# Side-chain substitutions in a minibinder against a cyanobacterial PIN domain

The target was a PIN domain-containing protein from Cyanophyceae.

Target sequence: MSAIVFDSSVVIAILKQERGFESAESSLSDALISTVNLSEVSTYLARNSVPSDTIQEVLANFPIQVVPFDESLAIQAGCLYSSCKHLGLSLGDRACLALAMSRKRTVLTADKVWSKLDLGITIQVLR

Starting binder sequence: MFEEIIEALAREGERIARQSKDNEEFRREMRKYLEEAEEKPDDEEDELLLMVYYFLFIYRFMRERRRERRR

All structures and changes in binding described here were computed, and none was measured.

## The third helix and the arginines of the second

The first variant, R27Y/F55M/R63L, came out behind the starting design in the prediction. In that design, the binder's Arg27 formed a salt bridge with the target's Glu25, Phe55 lay against Ile14, Leu15, Glu25 and Phe62, and Arg63 hydrogen-bonded to the backbone of Ala60. The variant could not be placed reliably on the target, so its new contacts were unknown, and the starting design remained the baseline.

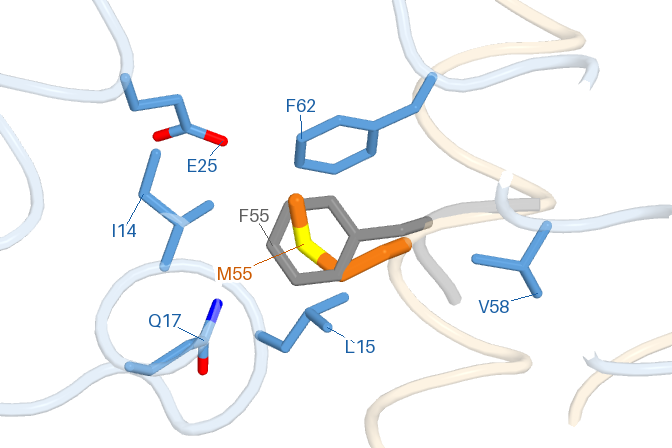
F55M near the target's Ile14, Leu15, Glu25 and Phe62, with the old side chain in gray, the new one in orange and target residues in blue. These views use one predicted model apiece and draw its polar contacts as dashes; only those that persist from model to model count as bonds in the text.

R31F/F55R/Y59V had lower predicted affinity and no dependable bound structure. It removed the salt bridge from Arg31, on the binder's second helix, to the target's Glu25, together with the hydrogen bond from Tyr59 to that glutamate. Valine was also probably too short to cover the target's Leu28, Phe62 and Pro63 as Tyr59 had.

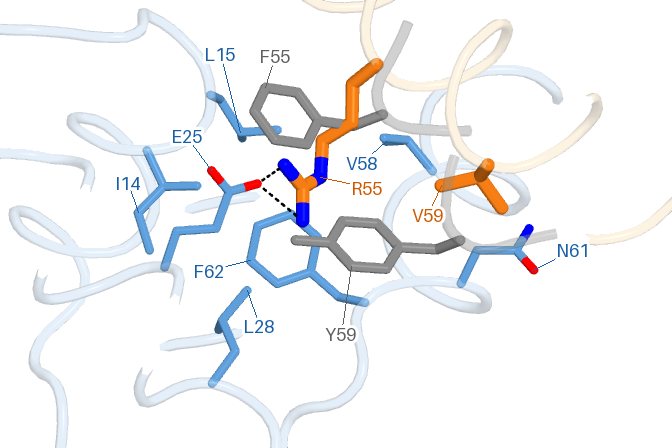
F55R and Y59V with the target's Ile14, Leu15, Glu25, Leu28 and Phe62.

With L49V/V52Y, the modelled interface deteriorated. Both original residues, on the binder's third helix, rested on the target's Val50, and Val52 also met Val58. No clear binding arrangement emerged, but a tyrosine ring may have been too bulky for the space that valine filled.

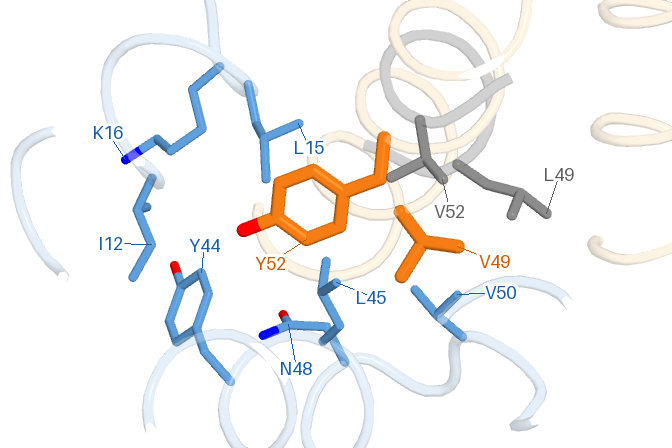
V52Y and L49V among the target's Leu15, Tyr44, Leu45 and Val50.

Predicted binding was reduced for L48T/M51Q, whose position on the target was uncertain. The binder's Leu48 had sat against the target's Tyr44, Leu45 and Asn48, and Met51 against Gln17. Both replacements were more polar and plausibly buried less hydrophobic surface.

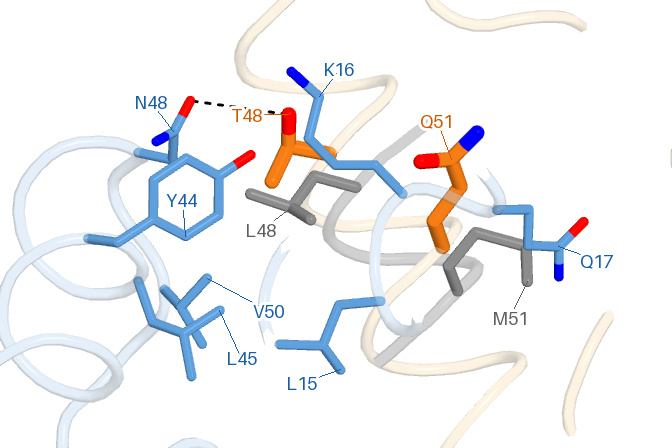
L48T and M51Q beside the target's Gln17, Tyr44, Leu45 and Asn48.

R27M/Y59F left predicted binding essentially unchanged and was not retained. Met27 touched the target's Glu25 without the former salt bridge. Phe59 gave up the hydrogen bond to Glu25 and the contact with Leu28, but stayed against Asn61, Phe62 and Pro63 and reached Val58. Neither polar interaction therefore appeared essential, and the ring at position 59 seemed to matter more than its hydroxyl.

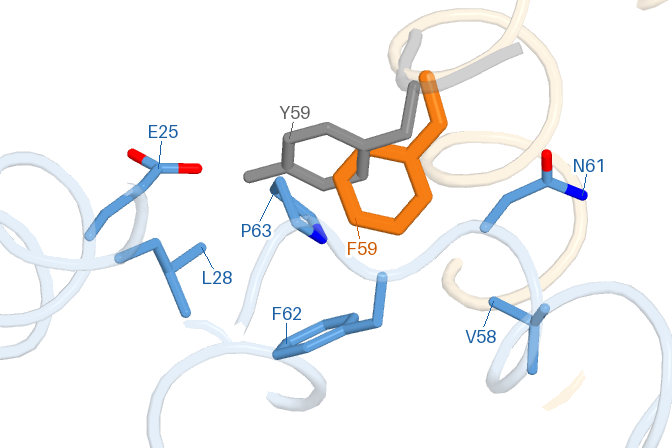
Y59F with the target's Glu25, Leu28, Phe62 and Pro63.

## Along the hydrophobic face

L48W/M51Q/L56M fell behind the baseline in the prediction, without a trustworthy model of the complex. Tryptophan may have crowded the site beside the target's Tyr44 and Leu45, while methionine replaced a leucine that lay on Glu57, Val58 and Asn61. The recurrence of M51Q also cast suspicion on that substitution, although it was never tested alone.

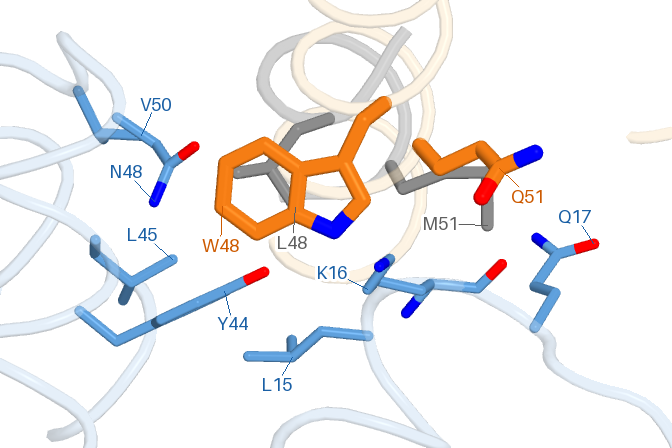
L48W and M51Q near the target's Gln17, Tyr44 and Leu45.

Predicted affinity was lower for L48V/F55L/L56F. The substitutions preserved hydrophobic character but shortened the binder's side chain facing Leu45, removed the ring facing Ile14 and Leu15, and added bulk over Val58. The variant found no well-defined placement, suggesting that shape mattered as well as hydrophobicity.

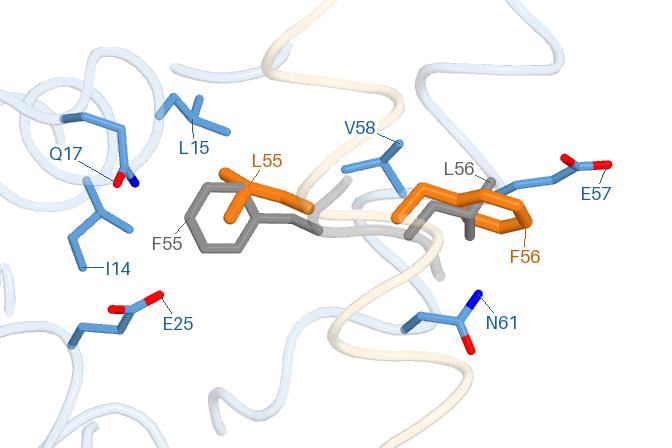
F55L and L56F with the target's Ile14, Leu15, Glu57 and Val58.

For E45K/L49Y/R63Q, the modelled interface deteriorated and its geometry could not be established. Both ends of the binding face had changed: the binder's Glu45 and Leu49 had touched the target's Asn48 and Val50, and Arg63 had reached Ala60 and Asn61. The effects of charge reversal, added bulk and a shorter hydrogen-bond donor could not be separated.

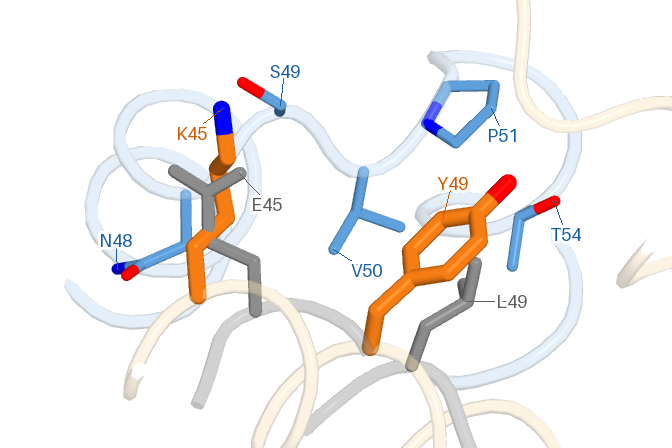
L49Y and E45K beside the target's Asn48, Ser49 and Val50.

R31L/V52I reduced predicted binding and likewise gave no reliable complex. Leucine could not reproduce Arg31's salt bridge to the target's Glu25, even if it could still touch Phe21. Isoleucine added just one carbon at position 52, which might have mattered if the fit against Val50 and Val58 was already tight.

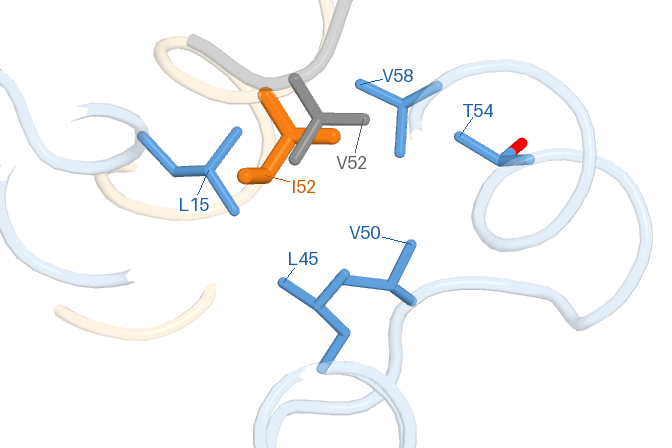
V52I among the target's Leu45, Val50, Thr54 and Val58.

L56I/Y59F came out about level with the baseline in the prediction and was set aside. Ile56 kept the contacts with the target's Glu57 and Val58 but not Asn61, while Phe59 again held Asn61, Phe62 and Pro63. The binder's Arg31 gained a hydrogen bond to Gln17, perhaps offsetting Phe55's lost contacts with Glu25 and Phe62.

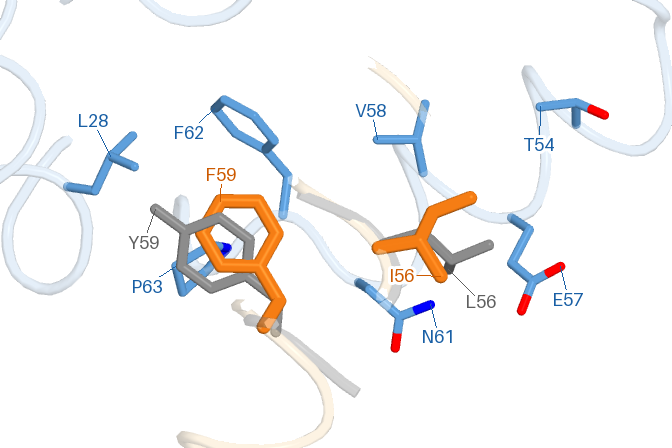
Y59F and L56I with the target's Glu57, Val58, Asn61, Phe62 and Pro63.

## The Asn48 edge and the Glu25 side of the target

With E45Q/L48F, predicted affinity scarcely moved, and the baseline was kept. Gln45 exchanged a contact with the target's Asn48 for a hydrogen bond to Ser49. Phe48 preserved leucine's contacts and extended to Val50, while the binder's Phe55 gained Gln17 and lost Phe62. Position 48 could thus accommodate a phenyl ring, though with no evident benefit.

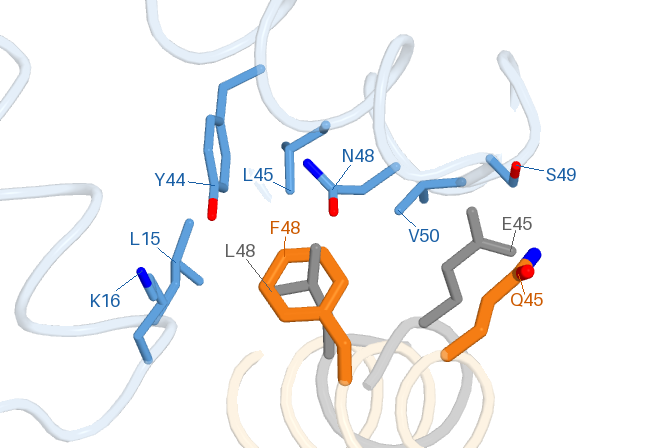
L48F and E45Q near the target's Tyr44, Leu45, Asn48, Ser49 and Val50.

Predicted binding was also about the same for L49Q/F55K, which was not carried forward. Gln49 stayed on the target's Val50 and hydrogen-bonded to the backbone of Ser49. Lys55 lost Phe62 but lay along Ile14, Leu15 and Gln17 and formed a salt bridge with Glu25, while the binder's Arg31 left Phe21. This site apparently accepted a nonpolar stem with a suitably placed polar tip.

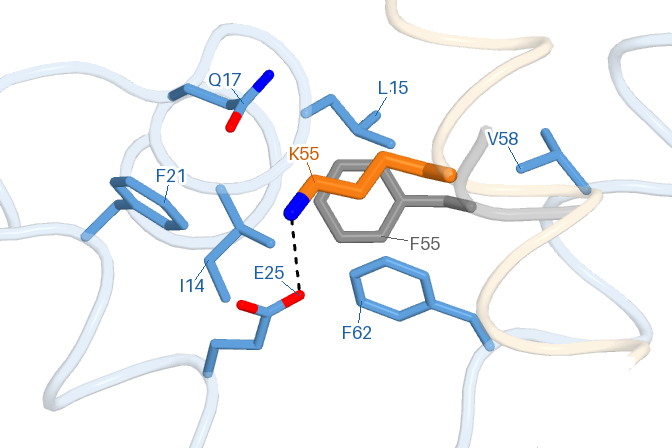
F55K with the target's Ile14, Leu15, Gln17 and Glu25.

L48P/L49T lowered predicted affinity, leaving the mode of binding unresolved. It removed the adjacent leucines that covered the target's Tyr44, Leu45 and Val50. Proline lacks a backbone amide hydrogen and may also have distorted the binder's third helix.

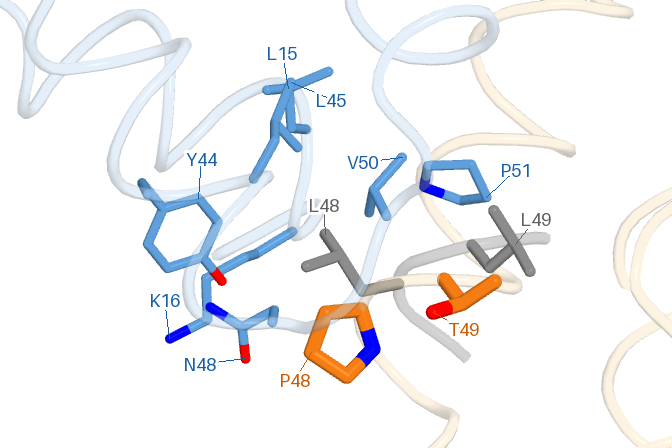
L48P and L49T beside the target's Tyr44, Leu45, Asn48 and Val50.

The modelled interface deteriorated with V52M/R63V, for which no convincing placement was found. Valine at position 63 could not replace the arginine's hydrogen bond to the target's Ala60. Methionine, like tyrosine and isoleucine before it, enlarged position 52 opposite Val50 and Val58. That pattern suggested limited room, although each enlargement had accompanied another substitution.

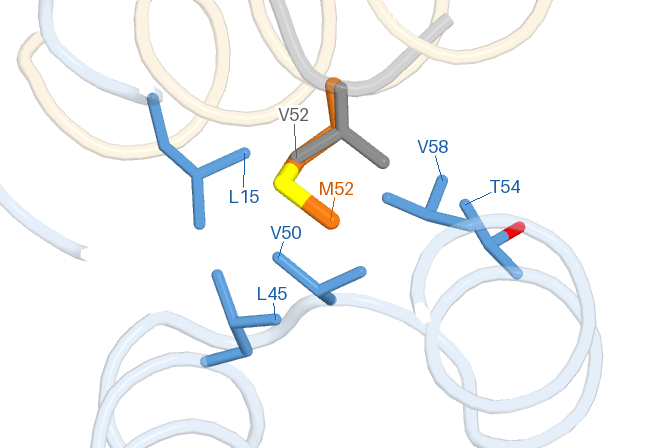
V52M among the target's Leu45, Val50, Thr54 and Val58.

R27I/L48Q/L56E came out behind in the prediction, with its contacts undetermined. Since Arg27 had been replaced earlier without apparent cost, the other substitutions were likelier causes. Glutamine brought a polar group to the site beside the target's Tyr44 and Leu45, and glutamate put a negative charge at a position facing Glu57.

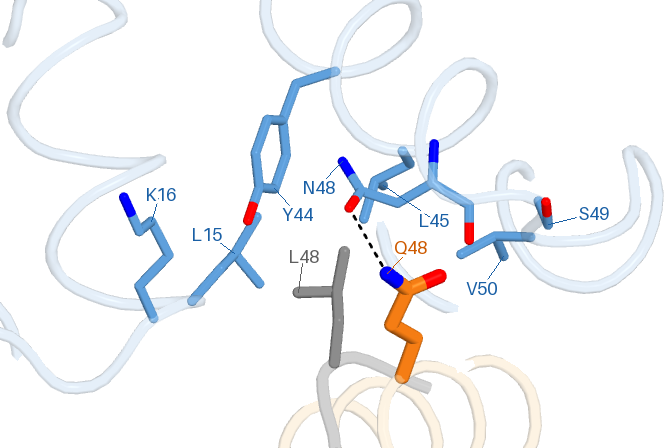
L48Q near the target's Tyr44, Leu45 and Asn48.

## Around the target's Gln17 and Glu57

For E47R/F55Y/R60K, predicted affinity was much higher, and this variant became the baseline. Tyr55 remained against the target's Ile14, Glu25 and Phe62 and added hydrogen bonds to Gln17 and Glu25. It no longer touched Leu15, which the binder's Leu48 now reached. Lys60 kept the salt bridge to Glu57 and picked up the Asn61 contact that Arg63 lost, while Arg31 gained a hydrogen bond to Gln17.

Tyrosine plausibly combined phenylalanine's packing with a polar tip like that of Lys55. Its share of the gain was not isolated, however. Even position 47, which made no persistent target contact before or after, might have contributed through charge.

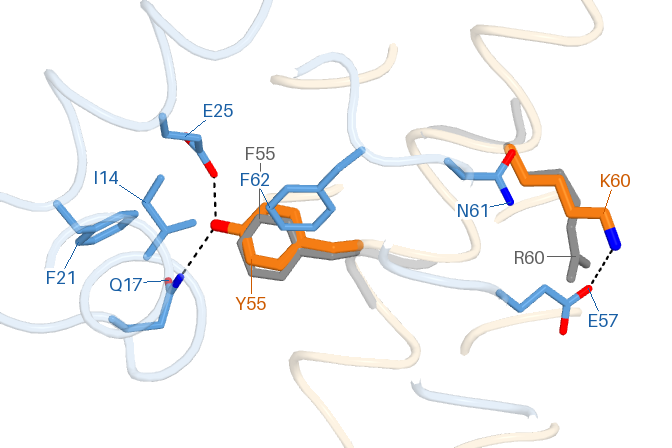
F55Y and R60K with the target's Ile14, Gln17, Glu25, Glu57, Asn61 and Phe62.

With A17G/L56I, the modelled interface improved over the new baseline, and both substitutions were retained. Position 17, in the binder's first helix, made no lasting target contact as either residue. Ile56 again lay on the target's Glu57 and Val58 and gave up Asn61. These contacts did not explain the gain, particularly as L56I had made little difference when paired with Y59F.

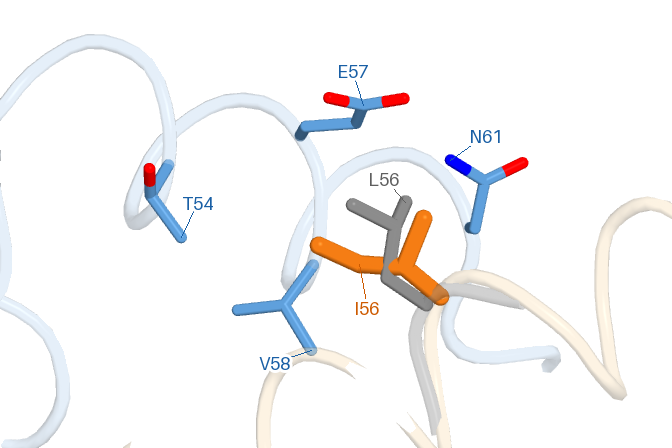
L56I beside the target's Thr54, Glu57, Val58 and Asn61.

## What the target asks of a binder

The best design carried A17G/E47R/F55Y/L56I/R60K. Its interface was modelled with confidence, and its predicted affinity was far higher than that of the starting design.

Final binder sequence: MFEEIIEALAREGERIGRQSKDNEEFRREMRKYLEEAEEKPDDEEDRLLLMVYYYIFIYKFMRERRRERRR

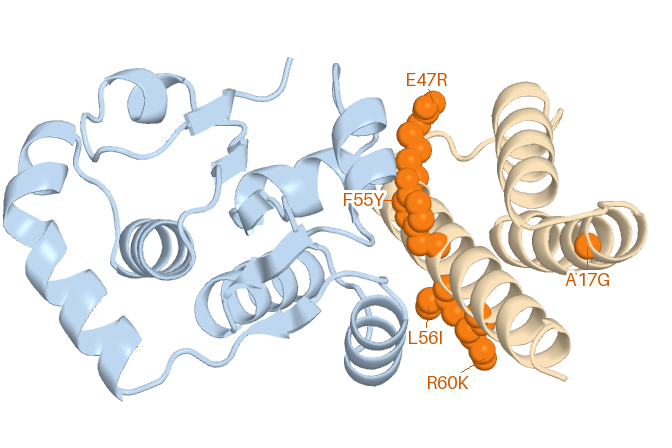
The final complex, with the target in pale blue, the binder in pale orange and side chains differing from the start as orange spheres.

The predictions favored a helix with a closely fitted hydrophobic face. On the binder, this meant leucine or phenylalanine at position 48 against the target's Leu45, a small valine at 52 and isoleucine or leucine at 56 against Val58, and an aromatic ring at 59 over Phe62 and Pro63. Tyrosine at 55 appeared best suited to covering Ile14, Leu15 and Phe62 while hydrogen-bonding to Gln17 and Glu25. The binder's Leu49, Met51 and Tyr53 completed the face against Val50, Gln17 and Thr54.

Around it, the models favored basic side chains: the binder's Arg31 paired with Glu25, Lys60 with Glu57, and Arg63 hydrogen-bonded to Asn61. Arg27 and the Tyr59 hydroxyl appeared dispensable, and glutamine was tolerated at 45 and 49.

The predictions argued against enlarging position 52, placing small or polar residues, proline or tryptophan at 48, putting glutamine at 51 or an acid at 56, and removing the arginines at 31 and 63. Because every variant combined substitutions, these preferences remained inferences about individual positions.